Mutating a minibinder against a STAS/SEC14 domain-containing protein

The target was a STAS/SEC14 domain-containing protein from a Flavobacteriales bacterium.

Target sequence, possibly a single domain: MTIDIIHDDPDVTIDVHPAQRLVRLTWKRSVAGPEYRALLLRLLDVVKDLDLKLWLSDGRKAGPILYTDQVWTMQEYTPLVLAAGLERIAIVNSKDGLNLLAVDRMVNATPEGAPYDIGFFEDPAIAQLWLMDPSRSKVDIGVPPGPEEAER

Starting binder: MVDRGDLSEEELEEKFSEAFPNAAEILRKNGQLREQVEQLFDSADAIDDEELRRDMAEQLRAILRAR

Here is the predicted structure of the unmutated complex.
Amino acid sequence: MTIDIIHDDPDVTIDVHPAQRLVRLTWKRSVAGPEYRALLLRLLDVVKDLDLKLWLSDGRKAGPILYTDQVWTMQEYTPLVLAAGLERIAIVNSKDGLNLLAVDRMVNATPEGAPYDIGFFEDPAIAQLWLMDPSRSKVDIGVPPGPEEAER
Amino acid sequence: MVDRGDLSEEELEEKFSEAFPNAAEILRKNGQLREQVEQLFDSADAIDDEELRRDMAEQLRAILRAR
Repeated sequence: MTIDIIHDDPDVTIDVHPAQRLVRLTWKRSVAGPEYRALLLRLLDVVKDLDLKLWLSDGRKAGPILYTDQVWTMQEYTPLVLAAGLERIAIVNSKDGLNLLAVDRMVNATPEGAPYDIGFFEDPAIAQLWLMDPSRSKVDIGVPPGPEEAER
Repeated sequence: MVDRGDLSEEELEEKFSEAFPNAAEILRKNGQLREQVEQLFDSADAIDDEELRRDMAEQLRAILRAR
């Protein structure tokens, strides 16, 4: 099956792996304001149009996110995500600490009982393995889990 | 400029961990949390974009207000 590049510019790439029902969002730098919001809305359109179940957000090169964009994400965008039919979301952590704070805030605002699981990863290949095998815990695939699970 | 006030490293680390538990765990893995939190304040001050810099400074100040 093919990988289809839906969007590619200096700031982000969106590609789809239809056979795996996966959308991948790769951040390359900070995106703000109308562009940030339009990008995320377009991602959800792709998810719904193609009936995708898995979302990989590769944030390794993501930068800071404006507070107003974080508020919009929590108040306006997250309800749309909850309704989109996703089963798992994998977040590959940014090296930018300000991005980590933003993502943590937005993820913690997700209501209990969301229909999808969220995982945090350092390596996008490991994140994708977790997305593909829902019977595995993050520990079972031989990859250090998020920071709290890797403290041994 | 982001004012940390007179919080000790332990107080700042505790407030940070309460407010951002996932981020705190990630930063702890990448080094001592205290050093990473200091780097966050420095990074916010170094942002070239004026709107983004002010926004990040306000977010960091919110942590300090929870003391």

All structures and all gains or losses in binding were computed, and none was checked by experiment.

1. N22I with N30Q was strongly favored by the calculation over the starting binder. In binder helix 2, I22 kept the asparagine's backbone hydrogen bond to target D104 and its packing on D104 and F120, and also reached the hydrophobic V107. N30 had lacked a steady contact, whereas the longer Q30 hydrogen-bonded to target E122 and the S94 backbone. The pose shifted, bringing binder I26 onto F120 and costing contacts with target G97 and L98. Either mutation could have helped, and this mutant became the incumbent, the design on which further mutations were made and judged.

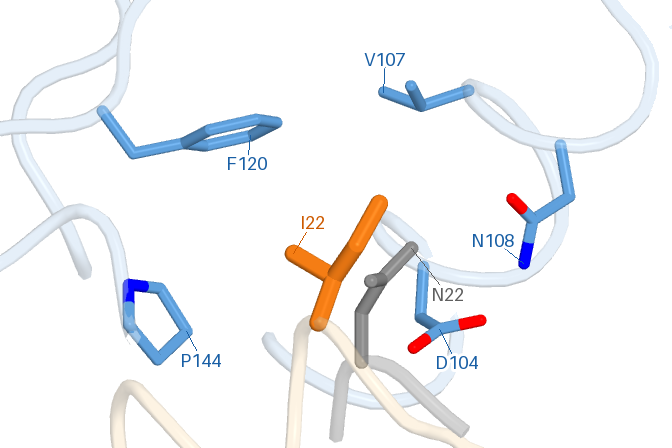
N22I is shown near target D104, V107 and F120, with the old side chain gray, the new one orange and target residues blue. The close-ups each come from a single predicted structure, whose polar contacts are dashed; the text counts only contacts that most of the models share.

2. F20L with Q36R gave a much poorer predicted binder. F20, in the loop before helix 2, had rested on target L101 and D104, while Q36 in helix 3 only grazed target K95 and G97. The mutant could not be placed reliably. Leucine may have covered too little surface, or arginine may have been repelled by K95.

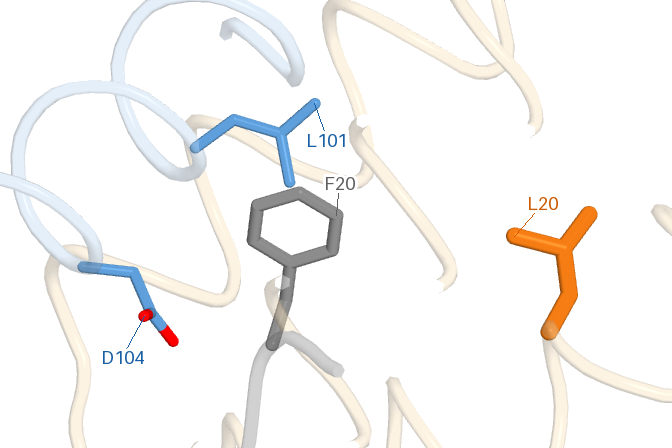
F20L, laid onto the incumbent's pose, is shown with target L101 and D104.

3. I22Y alone was expected to reduce affinity sharply. The contacts of I22 with target D104, V107 and F120 gave way to an uncertain binding mode. Since both asparagine and isoleucine had fitted here, the tyrosine ring was probably too large.

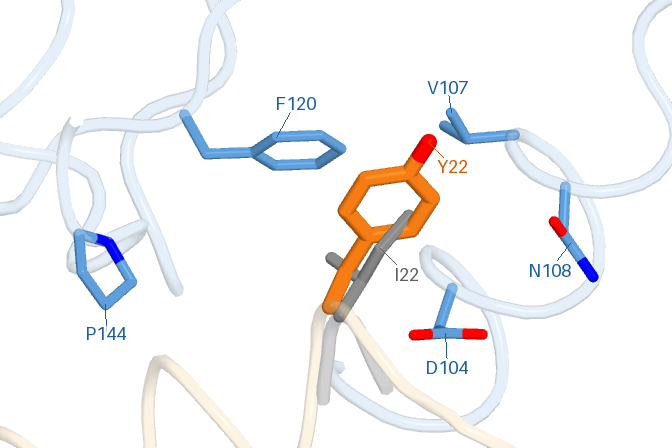
I22Y is shown with target D104, V107, N108 and F120.

4. For A23T with I47F, the predicted effect was large and negative. A23 in helix 2 had nestled against target L100, L101 and D104, its backbone hydrogen-bonded to D104, and the binder's loop residue I47 had touched target L98. No dependable complex emerged. Both replacements added bulk, so crowding at either site was plausible.

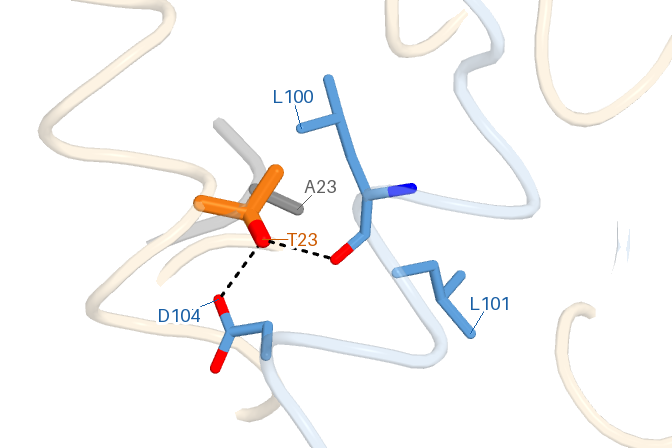
A23T is shown with target L100, L101 and D104.

5. E25Q with L52M was disfavored by the calculation. In helix 2, E25 had lain against target P144, but Q25 merely brushed V143. In helix 4, M52 met target P64 and L66 in place of the leucine's partner, Y67. Binder Q36 gained a hydrogen bond to the target's G97 backbone, while binder I47 lost L98. The new contacts apparently did not repay the lost packing, and the incumbent stayed.

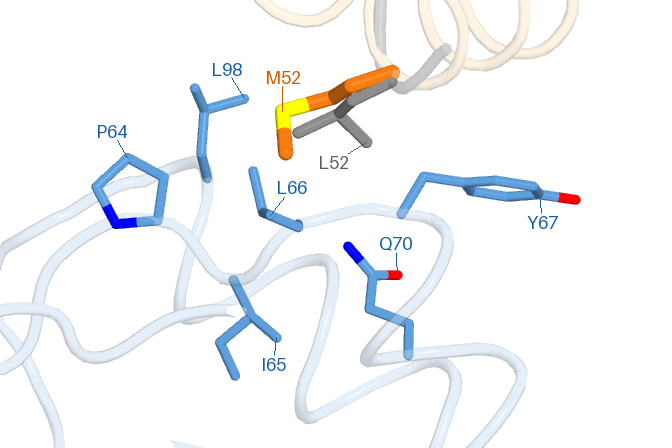
L52M is shown with target P64, L66, Y67 and L98.

6. The calculation strongly disfavored F20Y with E25F. F20 had contacted target L101 and D104, and E25 target P144, but the mutant's position was unresolved. Tyrosine may have pushed a hydroxyl into a snug, partly nonpolar site, although the new ring at position 25 could also have interfered.

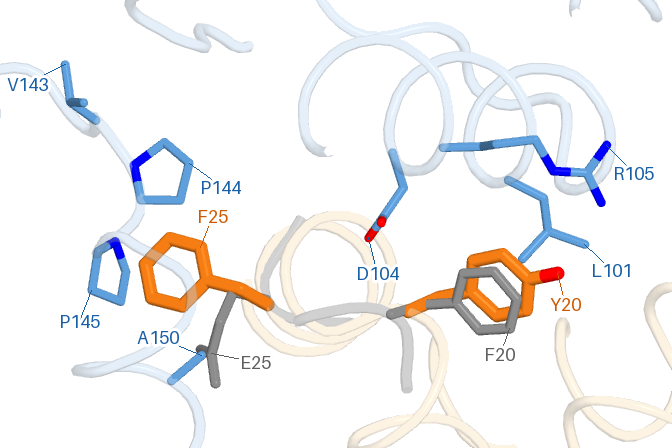
F20Y and E25F are shown with target L101, D104, R105, V143 and P144.

7. A23G with L52I was expected to reduce affinity greatly, and yielded no trustworthy model. Glycine removed the methyl group that had faced target L100 and L101, and isoleucine reshaped the side chain that had met target Y67. Both also favor helices less than the residues they replaced. Together with mutant 4, this suggested that alanine was the appropriate size at position 23, though neither mutant isolated that position.

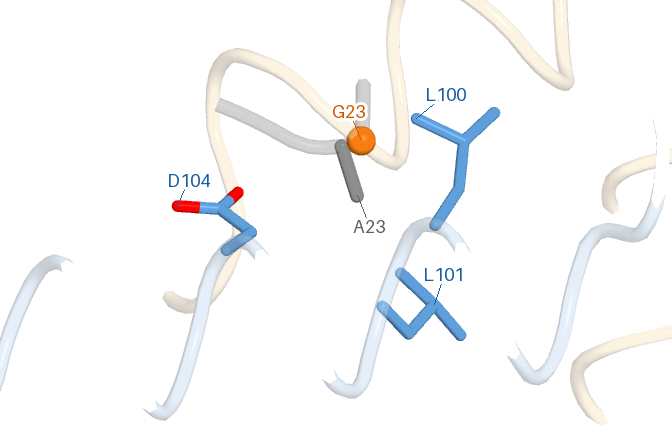
A23G is shown with target L100, L101 and D104.

8. Combining I26P and L40F had a strongly negative predicted effect. I26 in helix 2 had bridged target N93, L100 and F120, and L40 in helix 3 had leaned on target L101. The mutant found no convincing fit. Proline lacks the backbone NH that a helix needs, making it the likelier culprit, but the pair did not separate the two effects.

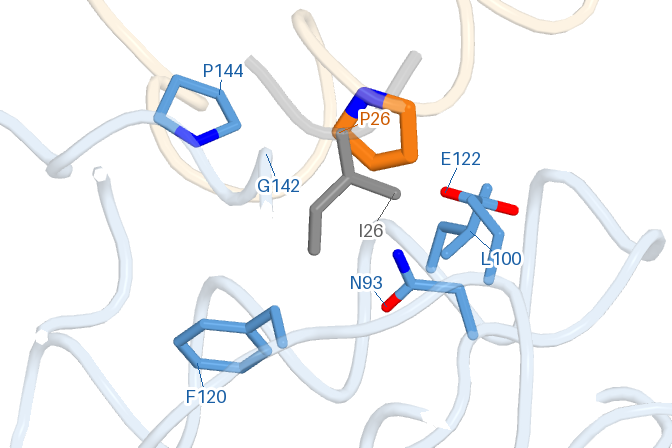
I26P is shown with target N93, L100 and F120.

9. F20L with K29S was a far poorer predicted binder, with no well-defined placement. Leucine again replaced the ring on target L101 and D104, while serine removed the long helix 2 side chain that had lain against target I141. The mutation shared with mutant 2 cast suspicion on F20L without clearing either partner.

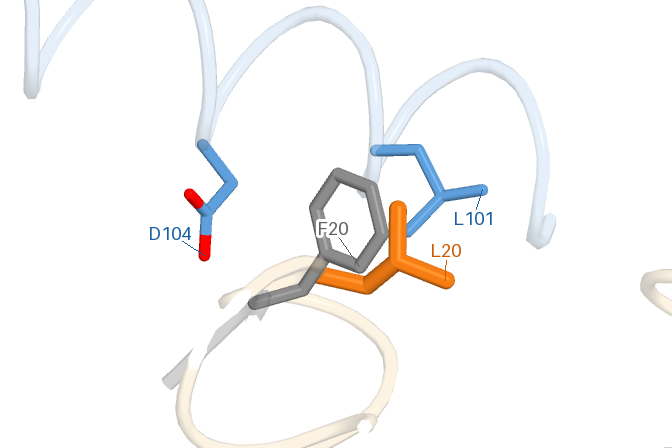
F20L is overlaid on the incumbent's pose beside target L101 and D104.

10. K29F with Q30V was heavily disfavored by the calculation. K29 had reached target I141, and Q30 had hydrogen-bonded to target E122 and the S94 backbone. The mutant could not be positioned with confidence. Valine's side chain cannot form those bonds, and a rigid ring may have been a poor substitute for the flexible lysine.

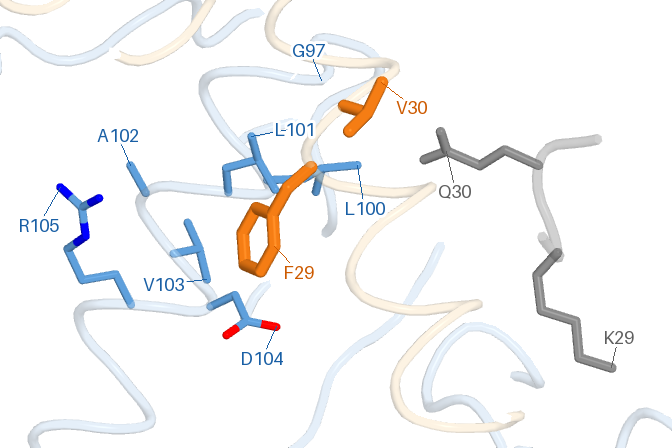
Q30V and K29F, laid onto the incumbent's pose, are shown with target G97, L100, L101 and D104.

11. The predicted effect of P21A with R28Q was strongly negative, and the complex became uncertain. The contacts did not explain this, since in helix 2 P21 had only skimmed target D104 and R28 had no lasting partner. Proline may instead have helped to shape the start of the helix.

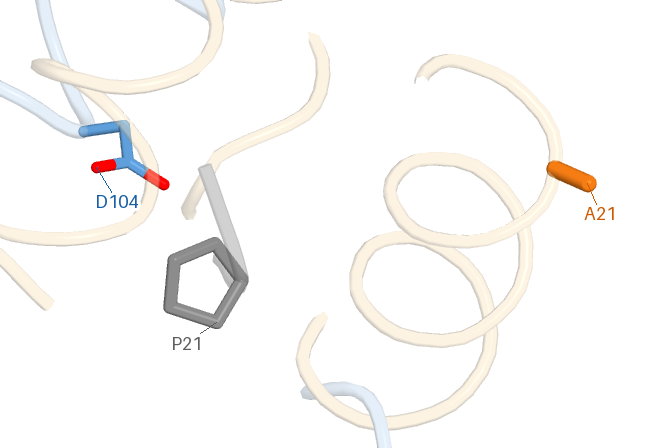
P21A, laid onto the incumbent's pose, is shown with target D104.

12. Q32R with E58Q was expected to enhance affinity. Q32 in helix 3 had made no persistent contact, but the long R32 hydrogen-bonded to the backbone of target K95. Position 58 in helix 4 had no steady target partner before or after. The new bond was the visible explanation, although both mutations also made the binder less negative, which might suit an acidic target. This mutant became the incumbent.

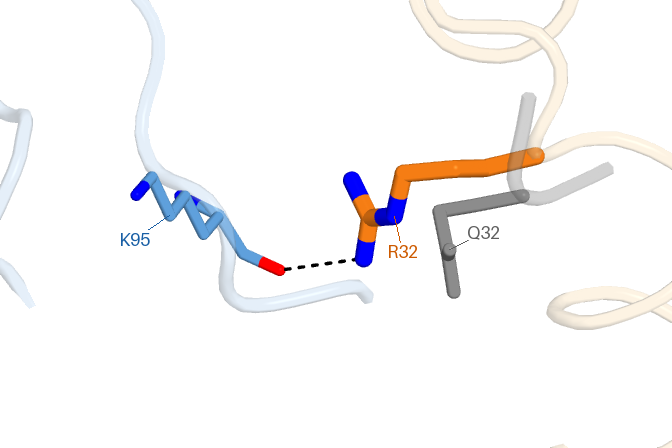
Q32R is shown with target K95.

13. F20R with M56L gave a much poorer predicted binder that lacked a credible binding mode. Both F20 and M56, the latter in helix 4, had pressed on target L101. Arginine brought a charge to that hydrophobic side chain, and the branched leucine may not have matched methionine's reach.

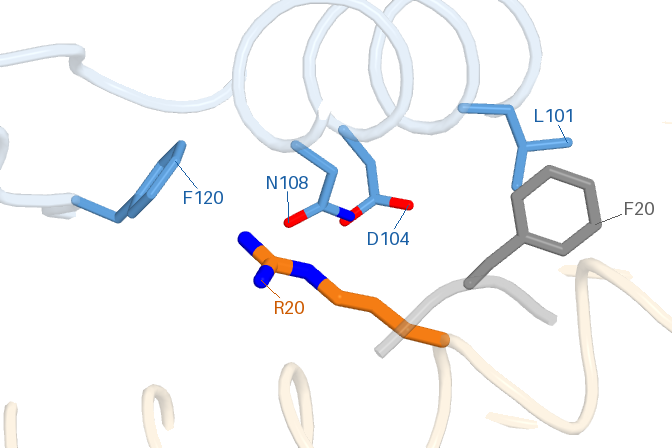
F20R is shown with target L101, D104, N108 and F120.

14. F20T with L52V was expected to reduce affinity severely, and no reliable arrangement was found. Both mutations shortened side chains, probably leaving gaps over target L101 and D104 at position 20 and beside target Y67 at position 52. Every replacement of F20 had now fared badly, though always alongside a second mutation.

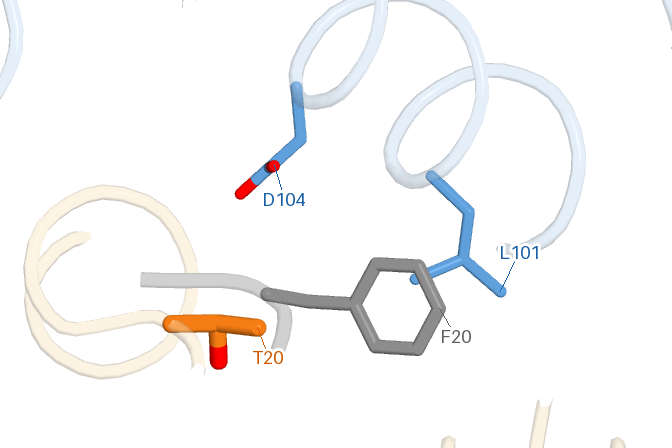
F20T, laid onto the incumbent's pose, is shown with target L101 and D104.

15. L40F alone was favored by the calculation. In this incumbent L40 had touched target L98 and L101, and F40 kept both while extending to G97. Glycine has no side chain, so it presumably left room for the broad ring. The result also pointed to I26P as the problem in mutant 8, although the background had since changed. The F40 mutant became the incumbent.

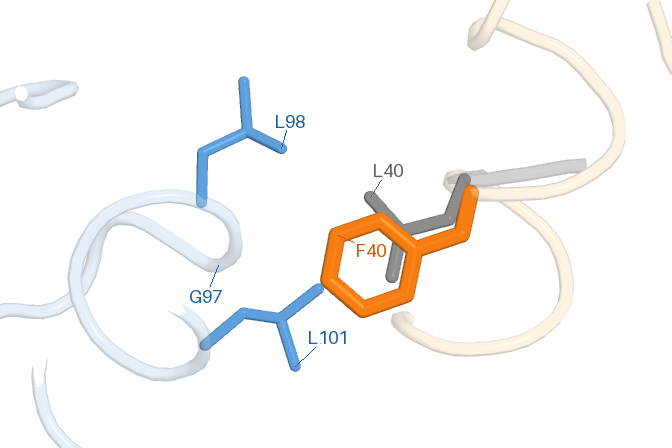
L40F is shown with target G97, L98 and L101.

16. D55S with M56A, both in helix 4, had a large negative predicted effect. S55 still touched target Y67 and hydrogen-bonded to its backbone, but the aspartate's salt bridge to target R105 was gone. A56 met target L98 rather than L101. Binder E51 and L52 gained contact with target L66, and Q58 with Y67, while binder A23, I47 and D49 lost packing on D104, L98 and L66, respectively. The rearrangement seemed unable to replace the charge pair and the methionine's cover of L101.

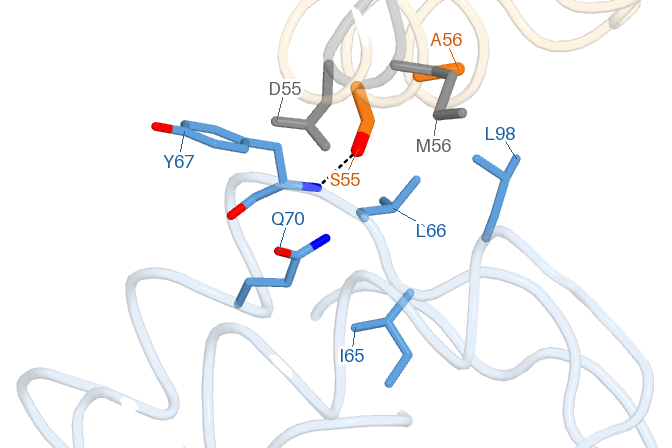
D55S and M56A are shown with target L66, Y67, Q70 and L98, with the incumbent laid onto the mutant's pose.

The best design was mutant 15, which carried N22I, N30Q, Q32R, L40F and E58Q. It was a far better predicted binder than the start, and its interface was modelled with confidence.

Final binder: MVDRGDLSEEELEEKFSEAFPIAAEILRKQGRLREQVEQFFDSADAIDDEELRRDMAQQLRAILRAR

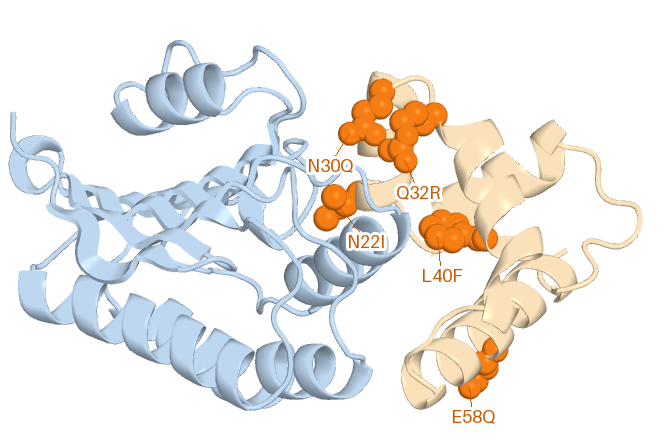
The final complex is shown with the target pale blue, the binder pale orange and side chains that differ from the start as orange spheres.

For this target, the predictions favor close hydrophobic cover of the helix bearing G97, L98, L100 and L101. Binder F16, F20, F40 and M56 surrounded L101, with phenylalanine preferred to leucine at position 40. A small alanine at 23 and a medium-sized isoleucine at 22 let helix 2 hydrogen-bond through its backbone to target D104, while binder I26 covered target L100 and F120. Binder I47 and L52 added packing on target L98 and Y67.

Around this core, the predictions favor polar side chains that reach specific partners: binder Q30 to target E122, R32 to the K95 backbone, and D55 to R105. They argue against tyrosine at 22 and proline at 26. Less firmly, because these mutations came in pairs, they argue against replacing F20, P21 or L52, resizing A23, making positions 29 and 30 hydrophobic, or trimming D55 and M56.